How does an antibody grip a surface built largely from strands, where greasy side chains lie beside charged ones and backbone groups offer hydrogen bonds? It has to cover the nonpolar parts without stranding the polar ones. That was the problem posed by our target, a TIGR03067 domain-containing protein from Planctomycetia. Every structure and outcome here came from a structure prediction model, and none was tested experimentally.

The target sequence was: MADDESADTKDQTVQGTWVLQSAIAEGSTVLTKGAAEITLGKETYLTRMSGNVVDKGTYIENKNQKPWRMDLVSKQLDGKLQAIYKLEKGQLIVCYAIGKDTMRPKAFDAGRPGVVVITYKRK

The starting antibody Fv, heavy and light, was: VH: QVQLVQSGAEVKKPGSSVKVSCKASGGTFNSYLISWVRQAPGQGLEWMGGIFRGSGTPNYAQKFQGRVTITADESTSTAYMELSSLRSEDTAVYYCARAEIFYFIATIDYWGRGTLVTVSS VL: DIQMTQSPSTLSASVGDRVTITCRASEGSINYVAWYQQKPGKAPKLLIYKSSKLQSGVPSRFSGSRSGTEFTLTISSLQPDDFATYYCQQESILSGTFGGGTKVEIK

The two are predicted to dock like this:
């Protein structure tokens, strides 16, 4: 982690409602500000677009490795999303692969085919 | 190889309902979005709605809200579209189509052959 | 629902011509559009996805591009097999709206 790993980092939580600022894939913005919201509970999540639920499921964090890992089990997208994430200056940044190669990304690199980097801010 | 097999042509009276089925074979029905698209004679393609993976909530085009019901049965890999209160202008070819999902983006990559529904007095 | 305004509705062209078809989305929240070709009596065929990616088996004379909310399908040198109707579609799980279509006819 490039930031200070103080007790303040341990107090940061992913729980809450977050508004999508961008989703970037293959070097391009795919979704723009306000296109989606994600609500993270203790072990559950729910994603809305234009007020409609488009995905829901469960998630598990693992902060024992850098980048931090998040596994999402998506009910609507059928399967496990092996993500990396970070909390940075009030933003939740999540990165995972969809499609043919679903292996967990090693970096926040939206240039790799099939990878999306999603930036959220708290609602 | 993915194939989408639709139910056969139907002739219906105004005011009735039609339910068209779409069975996916050769692949995973539950891994994709099933979209319903119609085309009246001589007219363009008109998106009606879609549903992804079994228990997902369907989404409907505003024009059809209240008249269309889209469902899926995971056990048979079959999706259904029911259109009620039929009128003569509902005469069209009704397509089901499979869309590959990338994030919340859906790209139709396979089309059924279409089901002709004729609504006549 | 997002509106997709496609133009022109009809286009007369000769073999060898460069053809350009345009769609404009009413909102910019989703930046991916697919393009389809349809011949009479047949289901549509995917040509371009994610606004600019060529589908497998589609000739390289077809290309797609995006600028803001405007999306373009280009046929660099029209061939006899290309006389057909073309549709754009917003690639959205919520609202897969089609443009009104462009019929490309022999001049």
């Amino acid at each position: 982690m490039a930031d200070d790993e103080s007790a303040d980092t341990k107090d940061q939580t992913v729980q809450g409602t977050w508004v999508l600022q961008s989703a970037i894939a293959e070097g391009s913005t795919v979704l723009t500000k306000g296109a989606a919201e994600i609500t993270l509970g203790k072990e559950t999540y729910l994603t809305r677009m234009s007020g409609n639920v488009v995905d829901k499921g469960t998630y598990i964090e693992n902060k024992n490795q850098k980048p931090w890992r998040m596994d999402l089990v998506s009910k609507q997208l059928d399967g496990k999303l092996q993500a990396i994430y970070k909390l940075e200056k009030g933003q939740l940044i999540v990165c995972y692969a969809i499609g043919k190669d679903t292996m967990r990304p090693k970096a926040f690199d939206a240039g790799r085919p099939g990878v999306v980097v999603i930036t959220y801010k708290r609602k | 190889q993915v194939q989408l097999v639709q139910s056969g042509a139907e002739v219906k009276k105004p005011g009735s309902s039609v339910k068209v089925s779409c069975k996916a074979s050769g692949g995973t029905f539950n891994s994709y979005l099933i979209s319903w698209v119609r085309q009246a004679p001589g007219q363009g393609l008109e998106w009606m709605g879609g549903i992804f993976r079994g228990s997902g909530t369907p989404n409907y085009a505003q024009k059809f809200q209240g008249r269309v019901t889209i469902t899926a049965d995971e056990s048979t890999s079959t999706a259904y579209m029911e259109l009620s209160s039929l009128r003569s202008e509902d005469t069209a070819v009704y397509y089901c189509a499979r869309a590959e999902i990338f994030y919340f983006i859906a790209t139709i990559d396979y089309w059924g052959r279409g089901t002709l529904v004729t609504v006549s007095s | 629902d997002i509106q997709m305004t496609q133009s022109p509705s009809t286009l007369s062209a000769s073999v060898g011509d460069r053809v350009t078809i345009t769609c404009r989305a009413s909102e910019g929240s989703i930046n991916y559009v697919a393009w389809y070709q349809q011949k009479p009596g047949k289901a549509p065929k995917l040509l371009i996805y994610k606004s600019s990616k060529l589908q497998s088996g589609v000739p390289s004379r077809f290309s797609g591009s995006r600028s803001g909310t405007e999306f373009t399908l280009t046929i660099s040198s029209l061939q006899p097999d290309d006389f057909a109707t073309y549709y754009c579609q917003q690639e959205s799980i919520l609202s897969g709206t089609f443009g009104g279509g462009t019929k490309v006819e022999i001049k």

Residues were numbered sequentially along each chain, with no antibody numbering scheme. At the outset, heavy CDR-H3 laid aromatic rings against the target's strands, while CDR-H2 reached target Gln76 and Asp78. Light CDR-L1 made backbone hydrogen bonds along target Thr29 to Thr32, and CDR-L3 touched target Met49 and Val54. Each variant was built on the best design so far, the incumbent, and compared with it.

The first variant, heavy G54N in CDR-H2, was predicted to strengthen binding. Glycine had made no steady contact, whereas asparagine rested against target Asp78. Heavy Arg53 lost its salt bridge to that aspartate, and light Lys50 gained one to target Glu26. A small polar side chain plausibly suited this polar edge, and Asn54 was carried forward.

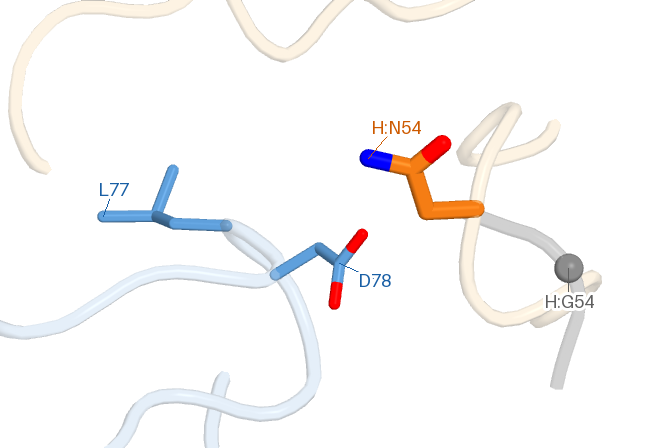
Heavy G54N near target Leu77 and Asp78, with the old side chain gray, the new one orange and target residues blue. Dashes in these pictures mark polar contacts in a single prediction; some don't hold up in repeat predictions, and the text doesn't count them.

With heavy N54G and light I30V, the modelled interface deteriorated sharply. The antibody could no longer be placed with confidence. Because Gly54 merely restored the starting residue, suspicion fell on the CDR-L1 mutation. Light Ile30 had nestled against target Leu31 and Met49, and valine, a carbon shorter, may have filled that space poorly.

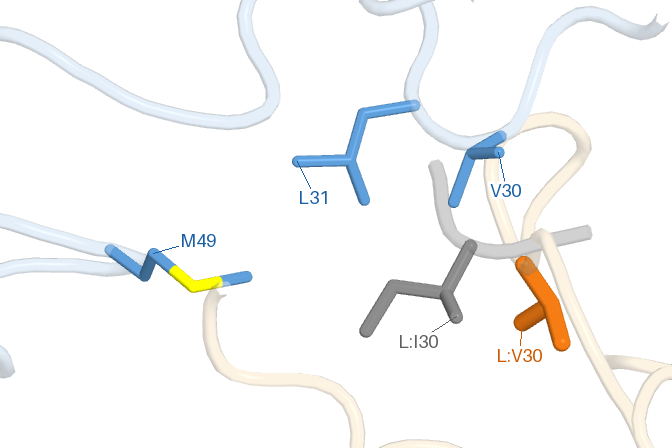
Light I30V, overlaid on the incumbent's pose, with target Val30, Leu31 and Met49.

Light S29Y with light N31R was predicted to bind far more weakly. In CDR-L1, Ser29 had paired its backbone with target Thr32, and Asn31 had hydrogen-bonded to the backbone of target Thr29 and Val30. No reliable pose emerged. Larger side chains might have disturbed this close pairing, though neither could be blamed separately.

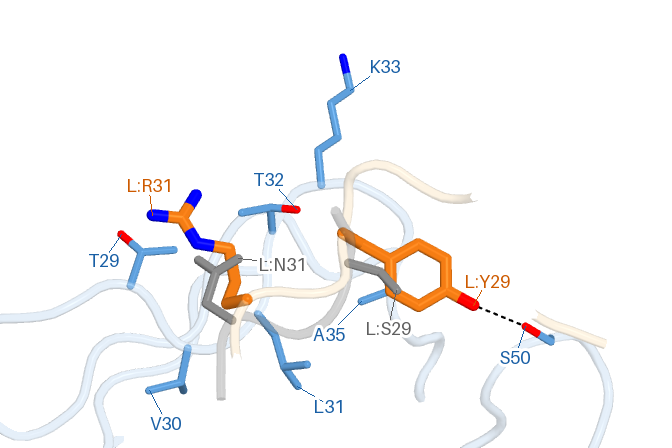
Light S29Y and N31R beside target Thr29 to Lys33, Ala35 and Ser50.

Predicted affinity was lower for heavy F52R with light N31I. In CDR-H2, Arg52 kept phenylalanine's contact with target Gln76, bonded to its backbone and reached target Leu77, but neighbouring heavy Asn54 and Ser55 lost contacts. Light Ile31 still touched target Thr29 and Val30, without asparagine's hydrogen bonds. Nonpolar contact was perhaps a poor substitute along that stretch of backbone.

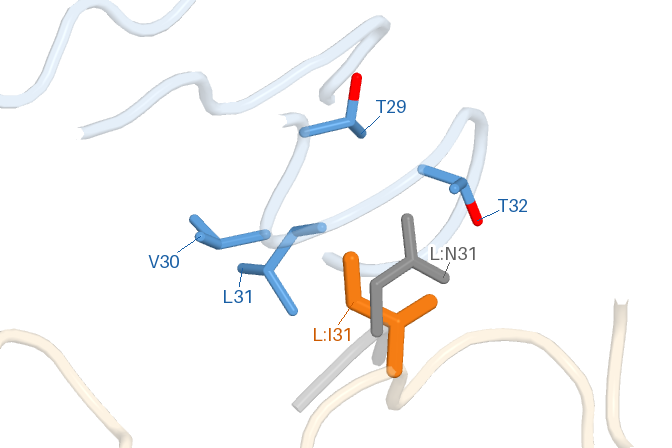
Light N31I with target Thr29, Val30, Leu31 and Thr32.

Heavy F104R, on its own, was predicted to be very harmful. This CDR-H3 phenylalanine had lain across target Thr47, Met49, Val54 and Asp55, and with arginine the model found no convincing pose. Even with an aspartate nearby, the likely cost was putting a charge where a ring had covered nonpolar surface.

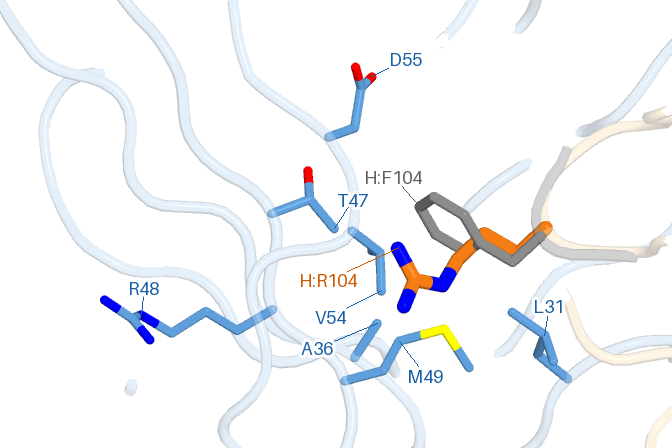
Heavy F104R, overlaid on the incumbent's pose, with target Leu31, Thr47, Met49, Val54 and Asp55.

Combining heavy Y103W with light S29D was predicted to weaken binding greatly. Heavy Tyr103 had occupied a hydrophobic patch including target Leu31, Tyr96, Ile98 and Ile118, while light Ser29 had lain along target Thr32 and Ala35. The resulting pose was too uncertain to read. Tryptophan may have been too bulky, or aspartate unwelcome beside the target's backbone, or both.

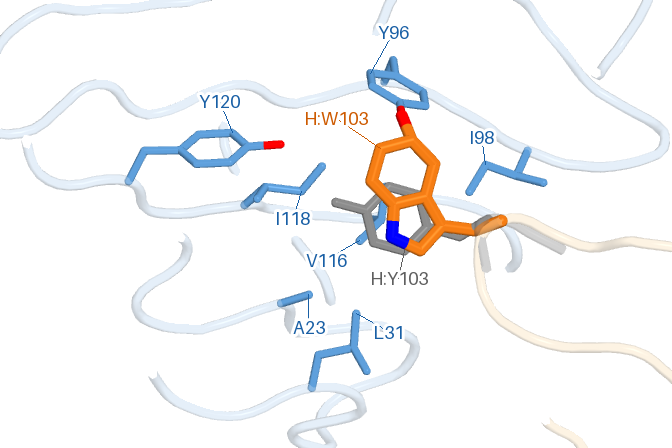
Heavy Y103W among target Ala23, Leu31, Tyr96, Ile98, Val116 and Ile118.

For heavy Y103P with light L94T, the modelled interface improved. Proline kept tyrosine's contacts with target Tyr96 and Ile98, gave up the others and added Leu77. Heavy Phe104 now reached target Leu20, along with Leu31 and Ile118, which the tyrosine had been covering. In CDR-L3, Thr94 retained target Met49 but released Asn52 and Val54. Heavy Asn59 gained a hydrogen bond to target Asn52, and heavy Asn54 traded target Asp78 for a bond to the backbone of Lys75.

My reading was that a compact, rigid residue let the neighbouring ring settle differently, although the two mutations were never separated. Both were kept.

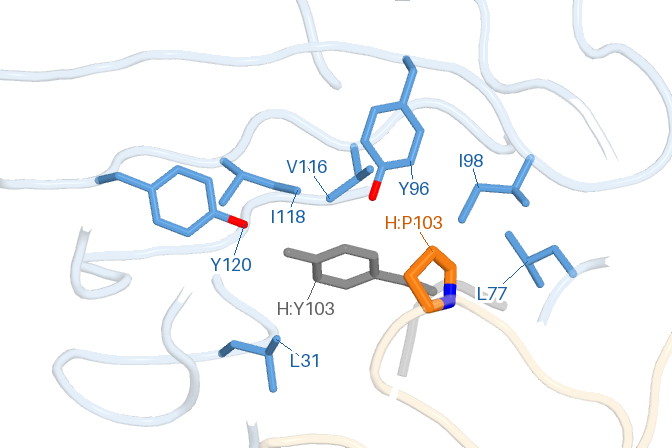
Heavy Y103P with target Leu31, Leu77, Tyr96, Ile98 and Ile118.

Heavy F52W together with light Y32N gave a much lower predicted affinity. Tryptophan touched target Val54 and Gln76 as phenylalanine had, and asparagine touched target Val30 as tyrosine had. Yet the antibody shifted, heavy Ile101 and Pro103 left target Leu77, and heavy Asn54 lost its bond to target Lys75. Keeping the same local partners had not preserved the wider fit.

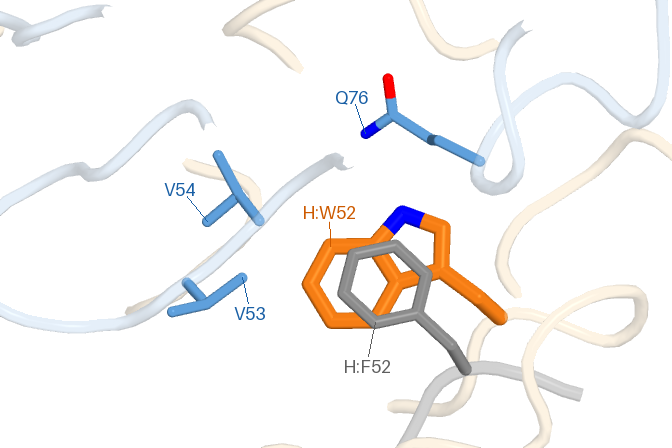
Heavy F52W beside target Val53, Val54 and Gln76.

The modelled interface deteriorated severely with heavy F104V and light I30A. Valine lost phenylalanine's reach to target Leu20, Ala36, Met49 and Ile118, meeting Val30, Leu31 and Val116 in a shifted pose. Light Ala30 exchanged isoleucine's nonpolar contacts for a backbone bond to target Thr29, while light Gly28 and Ser29 let go of target Thr32. Shrinking both side chains probably left too little to hold the original register.

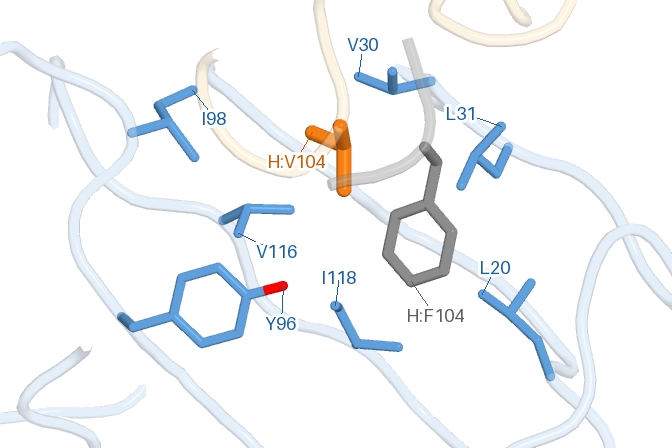
Heavy F104V with target Leu20, Val30, Leu31, Val116 and Ile118.

Heavy S31D with heavy F52L was predicted to be harmful. In CDR-H1, Ser31 had hydrogen-bonded to the backbone of target Gln76 and touched Leu77. Aspartate did neither, and brought its negative charge close to target Asp78, making repulsion a reasonable suspect. Heavy Leu52 meanwhile held target Val54 but lost Gln76.

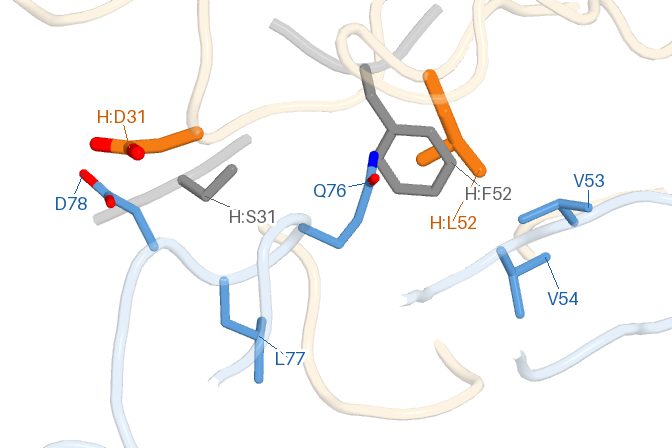
Heavy F52L and S31D near target Val54, Gln76, Leu77 and Asp78.

The variant carrying heavy F52R and heavy P103V was predicted to bind more weakly. Arginine left target Val54 and Gln76 for Leu77, while valine kept target Ile98 and exchanged Leu77 and Tyr96 for Val116. The pose moved, and heavy Asn54 and Asn59 lost hydrogen bonds to target Lys75 and Asn52. Either mutation could have unsettled the heavy loops.

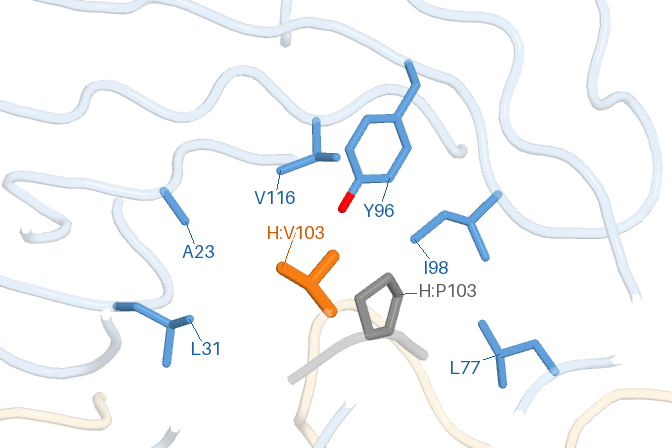
Heavy P103V with target Leu77, Tyr96, Ile98 and Val116.

Predicted affinity was higher with heavy S55L and light S29L. Heavy Ser55 in CDR-H2 had only grazed target Gln76, but leucine spread over target Val54, Asp55, Lys56, Lys75 and Gln76. Lysine's long hydrocarbon stem can make a good partner for leucine. Heavy Asn54 moved its hydrogen bond to the backbone of target Gln76, and light Leu29 preserved the backbone pairing with target Thr32. The added heavy-chain coverage looked the likelier cause, but that remained an inference, and both leucines joined the incumbent.

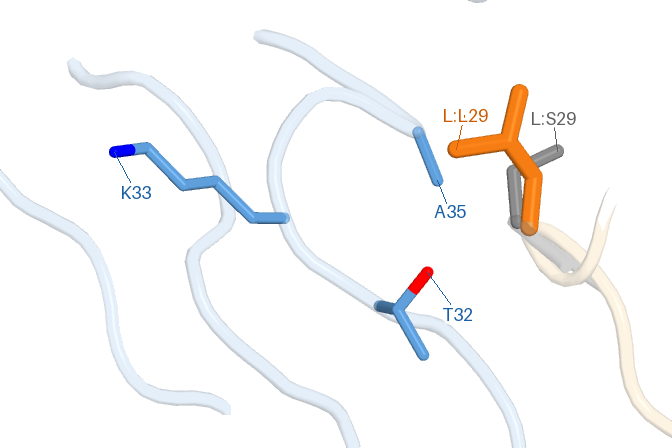
Light S29L beside target Thr32, Lys33 and Ala35.

A pair of prolines, heavy I101P and light I30P, was predicted to weaken binding. In CDR-H3, position 101 moved from target Gln76 to Leu77, and heavy Ser31 lost its bond to target Gln76. Light Pro30 gave up isoleucine's contact with target Leu31 and scarcely reached Val30. Proline restricts the backbone and has little reach, either of which could have mattered.

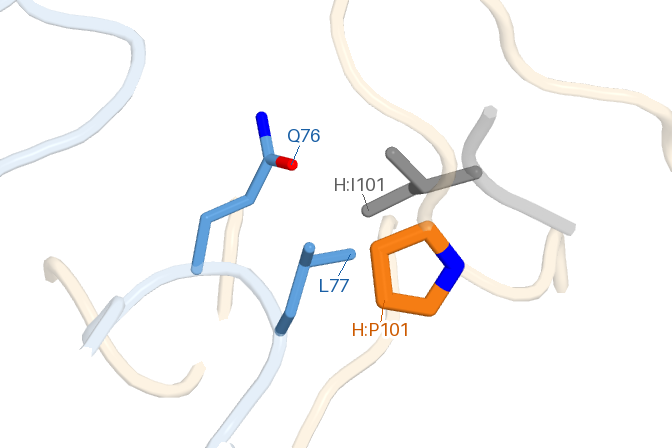
Heavy I101P with target Gln76 and Leu77.

Heavy P58A was predicted to be harmless, leaving the modelled interface about as good as before. Neither residue at this CDR-H2 position made steady contact with the target, although heavy Phe52 slipped off target Gln76. With nothing gained, the incumbent kept its proline.

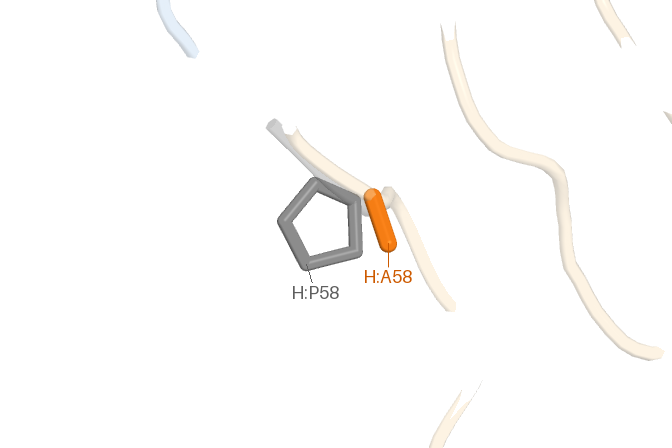
Heavy P58A, with no target residue close enough to be drawn.

With heavy N54R and light L29D, predicted affinity was lower. Arginine touched target Lys75 and formed a salt bridge with Asp78, but surrendered asparagine's hydrogen bond to the backbone of target Gln76. Light Asp29 lost the pairing with target Thr32 and merely brushed Val30. The new salt bridge apparently did not repay those losses.

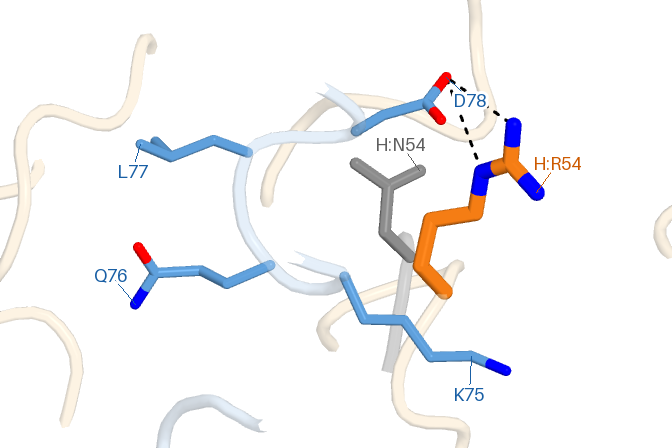
Heavy N54R near target Lys75, Gln76, Leu77 and Asp78.

Heavy F52I with heavy D109L was predicted to bind more tightly. Isoleucine kept target Val54 and released Gln76, while heavy Asn54 regained its bond to the backbone of target Lys75. Position 109, in CDR-H3, made no steady target contact as aspartate or leucine. The contacts did not really explain the gain, since leucine at heavy 52 had likewise touched only Val54 in a variant that fared worse. Both mutations were carried forward.

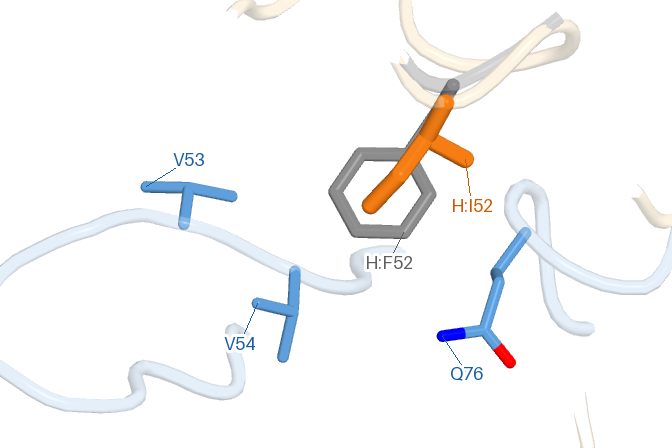
Heavy F52I beside target Val53, Val54 and Gln76.

Heavy I101Y with light L29D was predicted to be strongly harmful. Tyrosine kept target Gln76 and added Leu77, and light Asp29 retained the backbone bond to target Thr32 while losing leucine's contact with Ala35. Other heavy-chain contacts were even gained, so the contacts left the size of the decline unexplained.

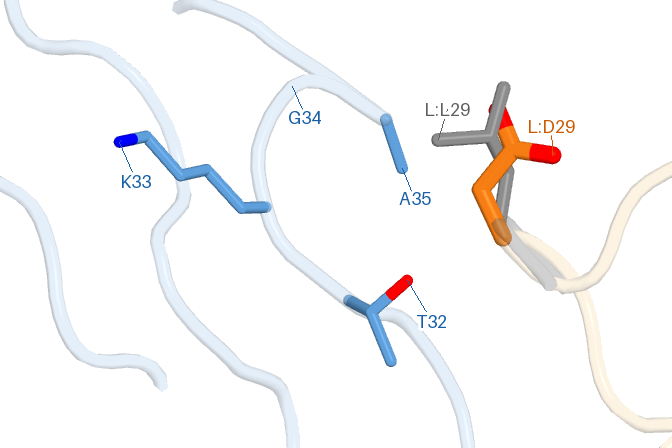
Light L29D with target Thr32, Lys33, Gly34 and Ala35.

The best design overall therefore carried heavy F52I, G54N, S55L, Y103P and D109L, with light S29L and L94T. Its interface was confidently modelled, and it was predicted to bind far more tightly than the starting antibody.

Its sequence was: VH: QVQLVQSGAEVKKPGSSVKVSCKASGGTFNSYLISWVRQAPGQGLEWMGGIIRNLGTPNYAQKFQGRVTITADESTSTAYMELSSLRSEDTAVYYCARAEIFPFIATILYWGRGTLVTVSS VL: DIQMTQSPSTLSASVGDRVTITCRASEGLINYVAWYQQKPGKAPKLLIYKSSKLQSGVPSRFSGSRSGTEFTLTISSLQPDDFATYYCQQESITSGTFGGGTKVEIK

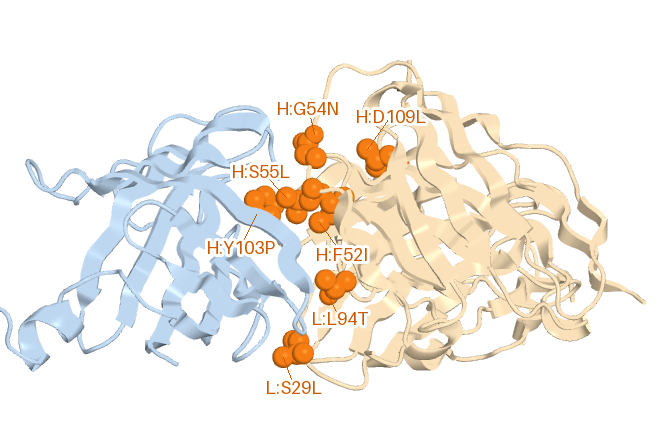
The final complex, target pale blue and antibody pale orange, with side chains that differ from the start as orange spheres.

So what did this target want? The predictions favored a large nonpolar ring at heavy 104, covering target Leu20, Leu31, Met49 and Ile118, beside a compact proline at heavy 103 against target Leu77 and Ile98. On the light chain, they favored isoleucine at 30 against target Leu31, asparagine at 31, and intact CDR-L1 hydrogen bonds to target Thr29, Val30 and Thr32. Around target Lys75 and Gln76, they favored small polar residues that bonded to backbone, heavy Ser31 and Asn54, with aliphatic heavy Ile52 and Leu55 covering target Val54.

They argued most directly against arginine at heavy 104. More tentatively, because those mutations came in pairs, they disfavored shrinking heavy 104 or light 30, arginine or tryptophan at heavy 52, aspartate at light 29, and a negative charge at heavy 31 near target Asp78.